Substitutions in a minibinder against a Bradymonadales DUF2795 protein

The starting design is a 94-residue helical minibinder that rests its first and fourth helices against a mostly helical surface of its target, a DUF2795 domain-containing protein from Bradymonadales. All structures and binding effects here are computed estimates that experiments would have to confirm.

Target sequence: MTDYRISATPSPTTIARVLRGLRYPVGRNGLLQHATDAYAGELILSALNCMPDRTFVDLDDLLHAYKFERHMPGGLPTPAPGP

Starting design: MASKEELIEKLEDAFLKFLAAAESGNASDDDIIDAANDLREAIEELIKAKYPDIDLDKLEKIYNKLADVRNKGKGELEPVIDTLFDLMDELELD

Structure prediction before any mutation:
Amino acid sequence: MTDYRISATPSPTTIARVLRGLRYPVGRNGLLQHATDAYAGELILSALNCMPDRTFVDLDDLLHAYKFERHMPGGLPTPAPGP
Amino acid sequence: MASKEELIEKLEDAFLKFLAAAESGNASDDDIIDAANDLREAIEELIKAKYPDIDLDKLEKIYNKLADVRNKGKGELEPVIDTLFDLMDELELD
């Protein structure tokens, strides 16, 4: 139907900007609450909700997990056109 | 030879590691300096590639600000971080 699938997963920089001021350690629900309080849109909230349900010890730990979620084969539905 | 997208991803990764170090309560001065040096390397690669749609003057200005990080306290890094967020916004929009 349309190609505006909302232009992809938010960049790690966008995630970091929304999560500035967050105090660590923090769990996934803490991420969601902080982003909601910062008026993050549905794309950002959806991306954070897909994070592993664990405690993150700092921003680097969180972003490392986020990058794995974006790039894991078979983890997220990313239709790749074949040859 | 790295693509433009690969160089921008390298820059983003270096910036986010610098941000994590700069805002950590536990990072050492050496950790912050090391991250700033990696970030300067990523910026230098973009400068040398001379993409016509990238603002090279802004890259050079940020590069020079990062050279001074070792002389700043953590509270003085906020304007540098704000400038880097603006840079990343420009690069990711293009």

Helix 1 lies across target P12, T13, L59 and L63 and forms salt bridges with target R20, D60 and K67. Helix 4 meets target S11, T13, R17 and R20. Residues belong to the binder unless marked as the target's. Each design is made from the parent sequence, the best so far, which is initially the starting design.

Design 1 makes I81L, F85L and D89N in helix 4. I81 grazes target R20, F85 lies against target T13, R17 and R20, and D89 forms a salt bridge with target R17. Is predicted binding stronger or weaker?

Result: Much weaker, with no reliable placement on the target. Shrinking the aromatic side chain while neutralizing the acid probably costs both packing and charge pairing at the target's arginines.

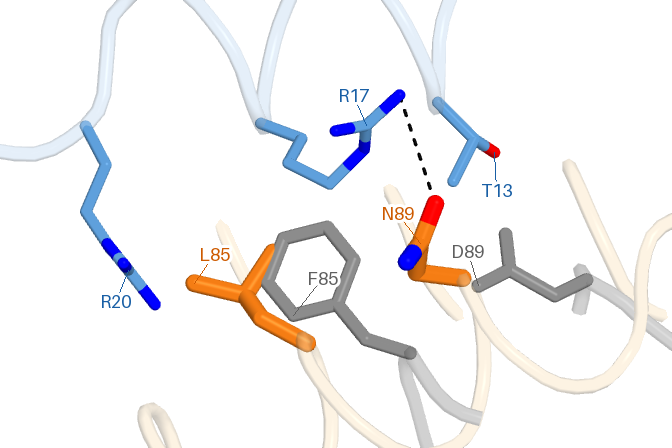
F85L and D89N near target T13, R17 and R20, with old side chains gray, new ones orange and target residues blue. These views use one predicted model apiece and draw its polar contacts as dashes; some don't hold up in repeat predictions, and the text doesn't count them.

Design 2 makes E12S, L16S and M88L. E12 touches target P12 and hydrogen-bonds to the backbone and side chain of target T13. L16 covers target P12, T13 and L63, and M88 touches target T13. Is this variant worth pursuing for binding?

Result: No, it is predicted to bind worse. S12 hydrogen-bonds to target K67 instead, S16 only brushes the surface, and L88 still touches target T13. The short serines probably give up more than some new packing elsewhere repays.

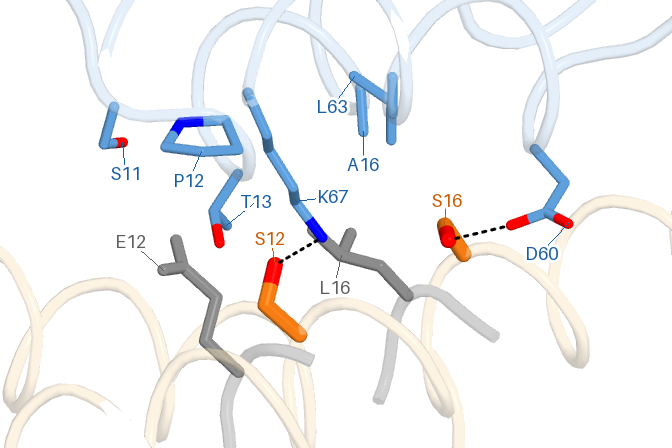
L16S and E12S with target P12, T13, L63 and K67.

Design 3 makes E12L, A20F and F85Y. E12 holds target P12 and T13, A20 sits against target L59 and D60, and F85 spans target T13, R17 and R20. Are these substitutions likely to reinforce the interaction?

Result: No, they are predicted to undermine it severely, and no dependable complex emerges. Leucine cannot make glutamate's side-chain hydrogen bonds, and the larger aromatics may crowd the interface.

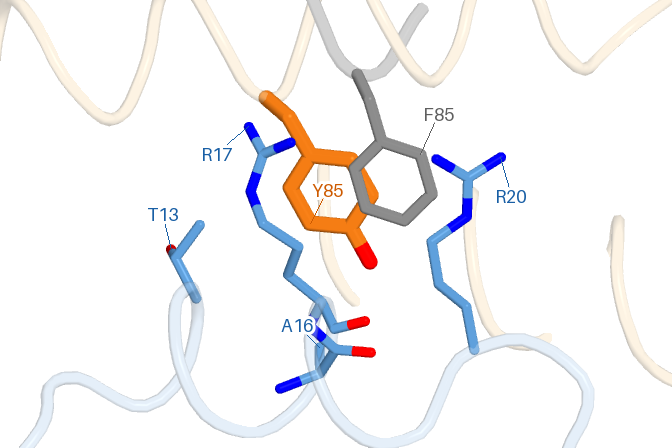
F85Y beside target T13, A16, R17 and R20.

Design 4 makes E23I, I81Q and F85H. All three old residues meet target R20: E23 by a salt bridge, I81 marginally and F85 by packing. Could the changes boost binding?

Result: No, predicted binding drops sharply, leaving the binder's position uncertain. A plausible reason is that target R20 loses an acidic partner while its nonpolar neighbours turn polar.

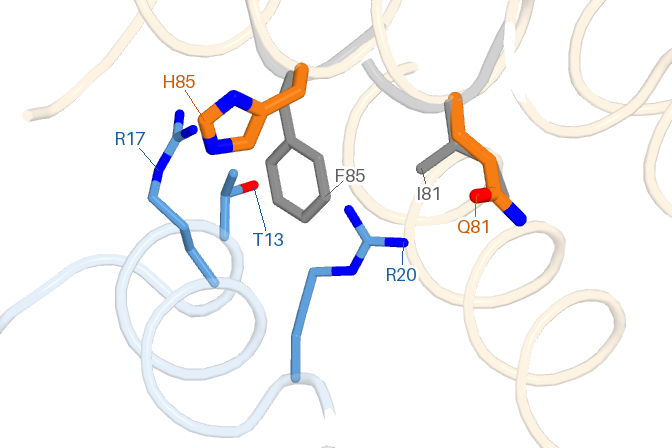
F85H and I81Q overlaid on the parent's pose, with target T13, R17 and R20.

Design 5 makes L16Y, A20G and E23D in helix 1. L16 contacts target P12, T13 and L63, A20 contacts target L59 and D60, and E23 pairs with target R20. Does this set raise, lower or preserve predicted binding?

Result: It lowers it. Y16 packs against target P12, A16 and L63 and hydrogen-bonds to target T13. D23 keeps the salt bridge and reaches target G21, while G20 scarcely meets target L59. The binder shifts, and E12 loses its hold on target P12 and T13, suggesting that tyrosine gains its hydrogen bonds at E12's expense.

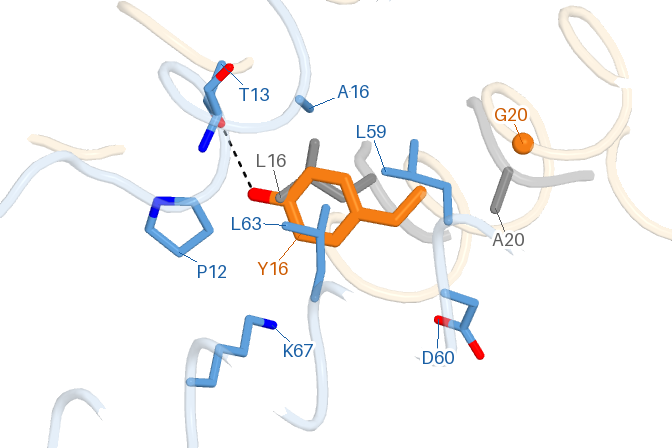
L16Y and A20G with target P12, T13, A16, L59, D60 and L63.

Design 6 makes D13A, F15M, K17F and E92M. D13 and K17 form salt bridges with target K67 and D60 respectively, F15 skims target T13, and E92 hydrogen-bonds to target S11. Is the variant likely to gain or lose affinity?

Result: It is expected to lose a great deal, and no convincing bound arrangement appears. Replacing three polar links with nonpolar side chains probably removes interactions that orient the binder.

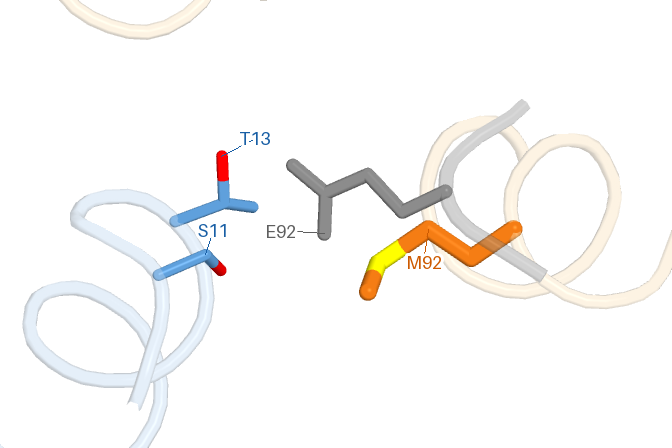
E92M near target S11 and T13.

Design 7 makes E9I, D82T, D89E and E92Q. E9 has no lasting target contact, D82 pairs with target R20, D89 pairs with target R17, and E92 hydrogen-bonds to target S11. Which word fits its predicted binding, stronger or weaker?

Result: Stronger, and this design becomes the parent sequence. E89 keeps the salt bridge and Q92 the hydrogen bond, while I9 and T82 make no steady contact. D86 now also pairs with target R17, and F85 extends onto target A16. Target R20 loses D82 but has a partner in E78. Fuller engagement of target R17 may explain the gain, though no single substitution can be credited.

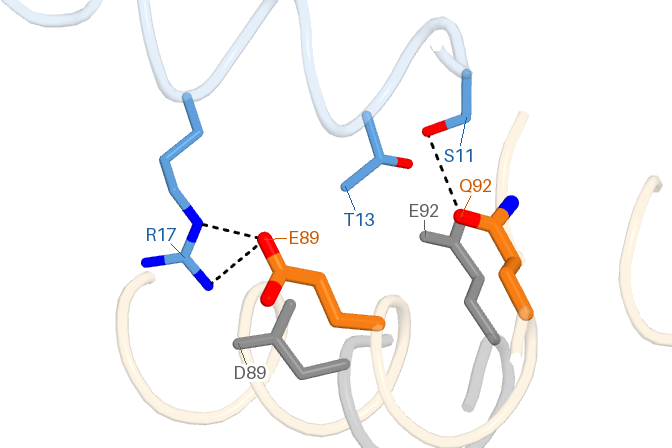
E92Q and D89E with target S11, T13 and R17.

Design 8 makes E12D, L19S, E78K and F85L. E12 grips target P12 and T13, L19 touches target R20 and L59, E78 pairs with target R20, and F85 covers target T13, A16, R17 and R20. Is it worth pursuing for binding?

Result: No, it is predicted to bind far worse and finds no clear position. Three side chains shrink, probably loosening the fit, and lysine may repel target R20.

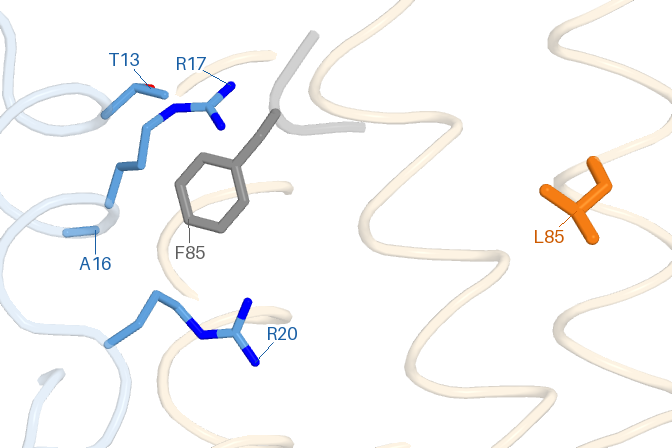
F85L overlaid on the parent's pose, with target T13, A16, R17 and R20.

Design 9 makes A20V, L46V and M88V. A20 rests on target L59 and D60, M88 rests on target T13, and L46, in helix 2, has no regular target contact. Is the interaction likely to be reinforced?

Result: No, it is predicted to stay about level, so the parent sequence stands. V20 and V88 keep their predecessors' partners, and V46 gains none. F15 now packs against target T13 and E89 hydrogen-bonds to target T14, but L16 leaves target T13 and K17 loses its bridge to target D60. These gains and losses may cancel.

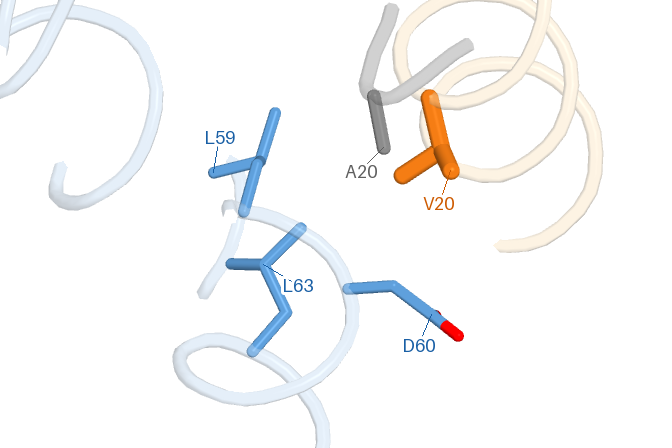
A20V beside target L59, D60 and L63.

Design 10 makes K58E in helix 3, G73S in a loop and V80L in helix 4. None of the old residues consistently touches the target. Could this set boost binding?

Result: No, computed binding falls steeply, with no trustworthy placement. Interface contacts do not explain this. The substitutions may disturb the binder's own shape, for example if the loop needs glycine's flexibility.

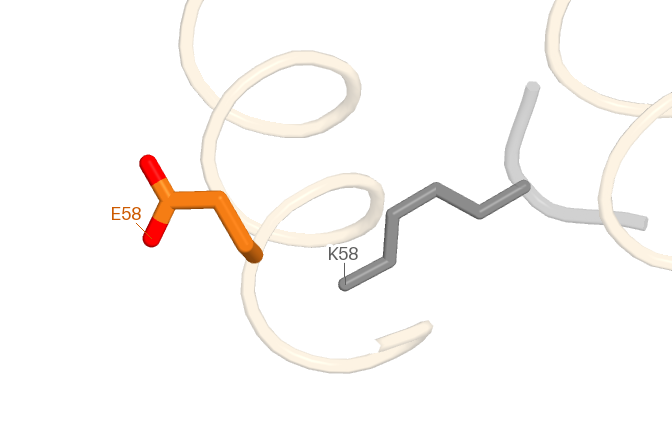
K58E overlaid on the parent's pose, with no target residue close enough to draw.

Design 11 makes E12Y, K17L, E78F and M88I. E12 and M88 both meet target T13, while K17 and E78 pair with target D60 and R20 respectively. Is predicted binding raised, lowered or preserved?

Result: It is greatly lowered, and the complex is poorly defined. Design 9 lost the K17 bridge and changed M88 without net harm, so losing the two glutamates is the likelier cause.

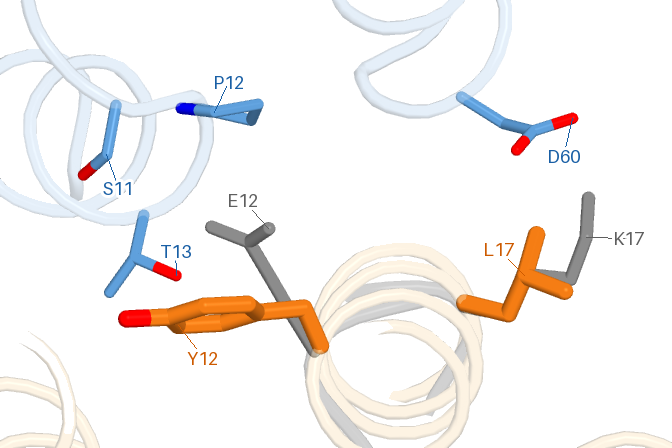
E12Y and K17L overlaid on the parent's pose, with target S11, P12, T13 and D60.

Design 12 makes A20V, G25P and M88V. A20 touches target L59 and D60, M88 touches target T13, and G25, in the loop after helix 1, has no stable target contact. Is affinity likely to be gained or lost?

Result: A gain is predicted, and this design becomes the parent sequence. Both valines keep the old partners, P25 makes no steady contact, and the surrounding contacts change just as in design 9. The two designs differ only at positions 25 and 46, so proline may helpfully stiffen the loop, or L46V may have masked a benefit from the shared valines.

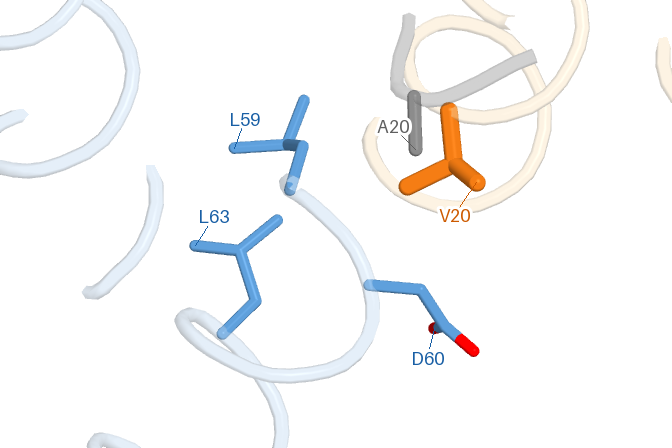
A20V with target L59, D60 and L63.

Design 13 makes L16H, E78Q, E89Y and Q92R. L16 lies against target P12 and L63, E78 pairs with target R20, E89 engages target T13, T14 and R17, and Q92 hydrogen-bonds to target S11. Is modelled binding stronger or weaker?

Result: Far weaker. H16 keeps the packing and adds hydrogen bonds to target T13 and K67, while Q78 and T82 hydrogen-bond to target R20. However, Y89 and R92 disengage, and E12 loses its packing and its bond to the target's backbone. The new hydrogen bonds apparently cannot offset this and the loss of two salt bridges.

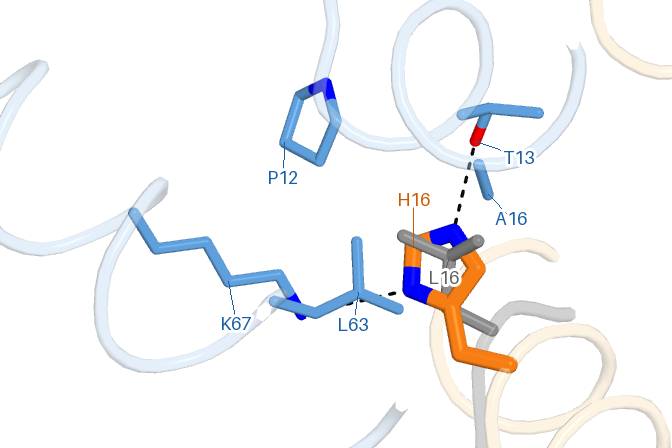
L16H among target P12, T13, A16, L63 and K67.

Design 14 makes E12Y, L16Y and E23V. E12 holds target P12 and T13, L16 contacts target P12 and L63, and E23 pairs with target R20. Does the variant merit pursuit for binding?

Result: No, it is expected to bind much worse, with no settled position. Two tyrosines a helical turn apart may crowd target P12, and valine cannot form a salt bridge.

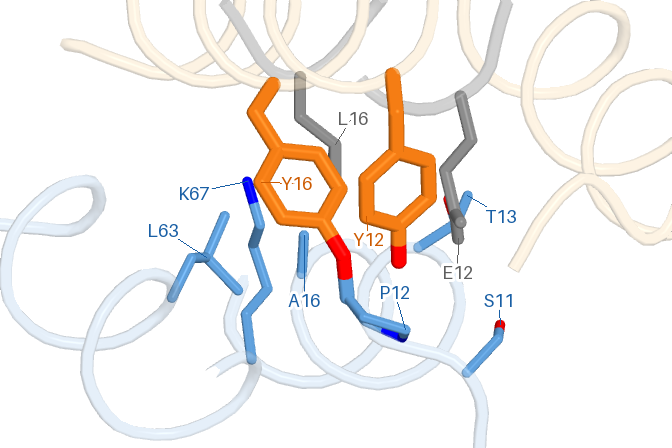
L16Y and E12Y near target P12, T13, A16 and L63.

Design 15 makes E12D, F85W and V88N. All three old residues touch target T13, with E12 also reaching target P12 and F85 also covering target A16, R17 and R20. Are the changes likely to reinforce the interaction?

Result: No, they are predicted to weaken it greatly. D12 retains target T13 but loses the backbone hydrogen bond and target P12. W85 and N88 both leave target T13, with N88 hydrogen-bonding to target R17 instead. The E23 and D86 salt bridges disappear, as does L19's contact with target L59. The fit around target T13 seems sensitive to side-chain size as well as chemistry.

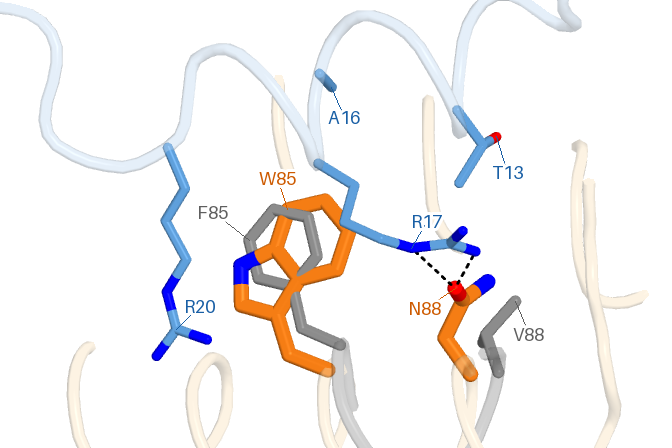
F85W and V88N with target T13, A16, R17 and R20, the parent overlaid on the new pose.

Design 16 makes E12R, F15G, E78L and Q92S. E12 and F15 contact target T13, E78 pairs with target R20, and Q92 hydrogen-bonds to target S11. Should the variant gain or lose affinity?

Result: A large loss is predicted, without a credible bound arrangement. Arginine cannot accept hydrogen bonds as glutamate does, glycine removes packing and may loosen helix 1, and leucine forfeits a salt bridge. Any of these could contribute, as could the shorter serine.

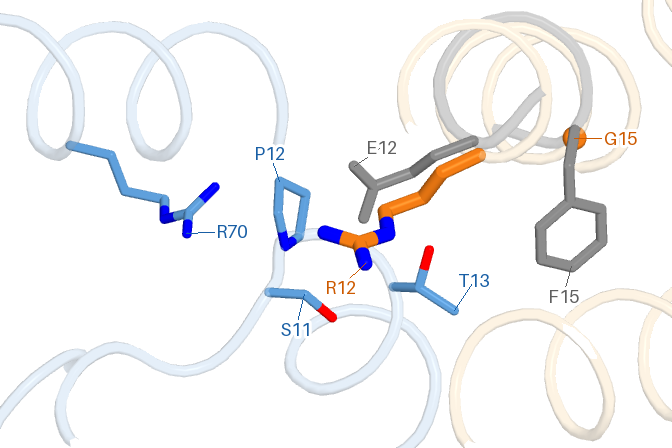
E12R and F15G overlaid on the parent's pose, with target S11, P12, T13 and R70.

The best overall is design 12, which carries E9I, A20V, G25P, D82T, M88V, D89E and E92Q. Its interface is modelled with confidence, and it is predicted to bind far better than the starting design.

Final design: MASKEELIIKLEDAFLKFLVAAESPNASDDDIIDAANDLREAIEELIKAKYPDIDLDKLEKIYNKLADVRNKGKGELEPVITTLFDLVEELQLD

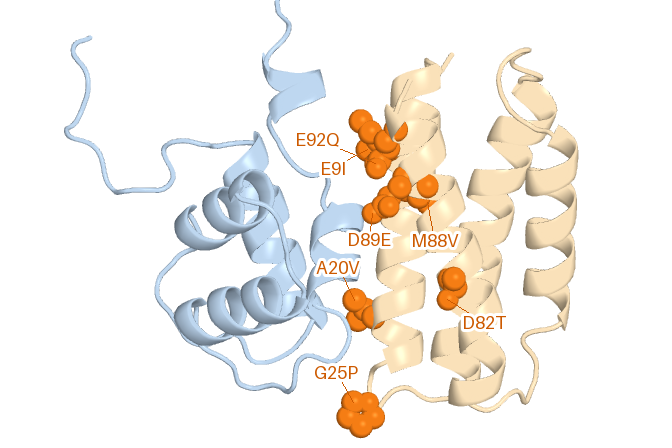
The final complex, with the target pale blue, the binder pale orange and side chains that differ from the start as orange spheres.

For this target, the predictions favor a closely fitted nonpolar centre: F85 across target T13, A16, R17 and R20, L16 on target P12 and L63, L19 and V20 on target L59, and F15 and V88 on target T13. They also favor glutamate at position 12, long enough to hydrogen-bond to both the backbone and side chain of target T13. Around this centre they favor acids facing the target's positive charges, with E23 and E78 at target R20, D86 and E89 at target R17, and D13 at target K67, plus a hydrogen-bonding side chain at position 92 for target S11.

The predictions disfavor replacing E12, L16 or F85, even with similar residues, and removing several salt bridges at once, although none of these substitutions is tested alone. Positions 20 and 88 accept compact nonpolar side chains, and the K17 and D82 bridges appear dispensable. Changes away from the interface also call for care, since they too can sharply reduce predicted binding.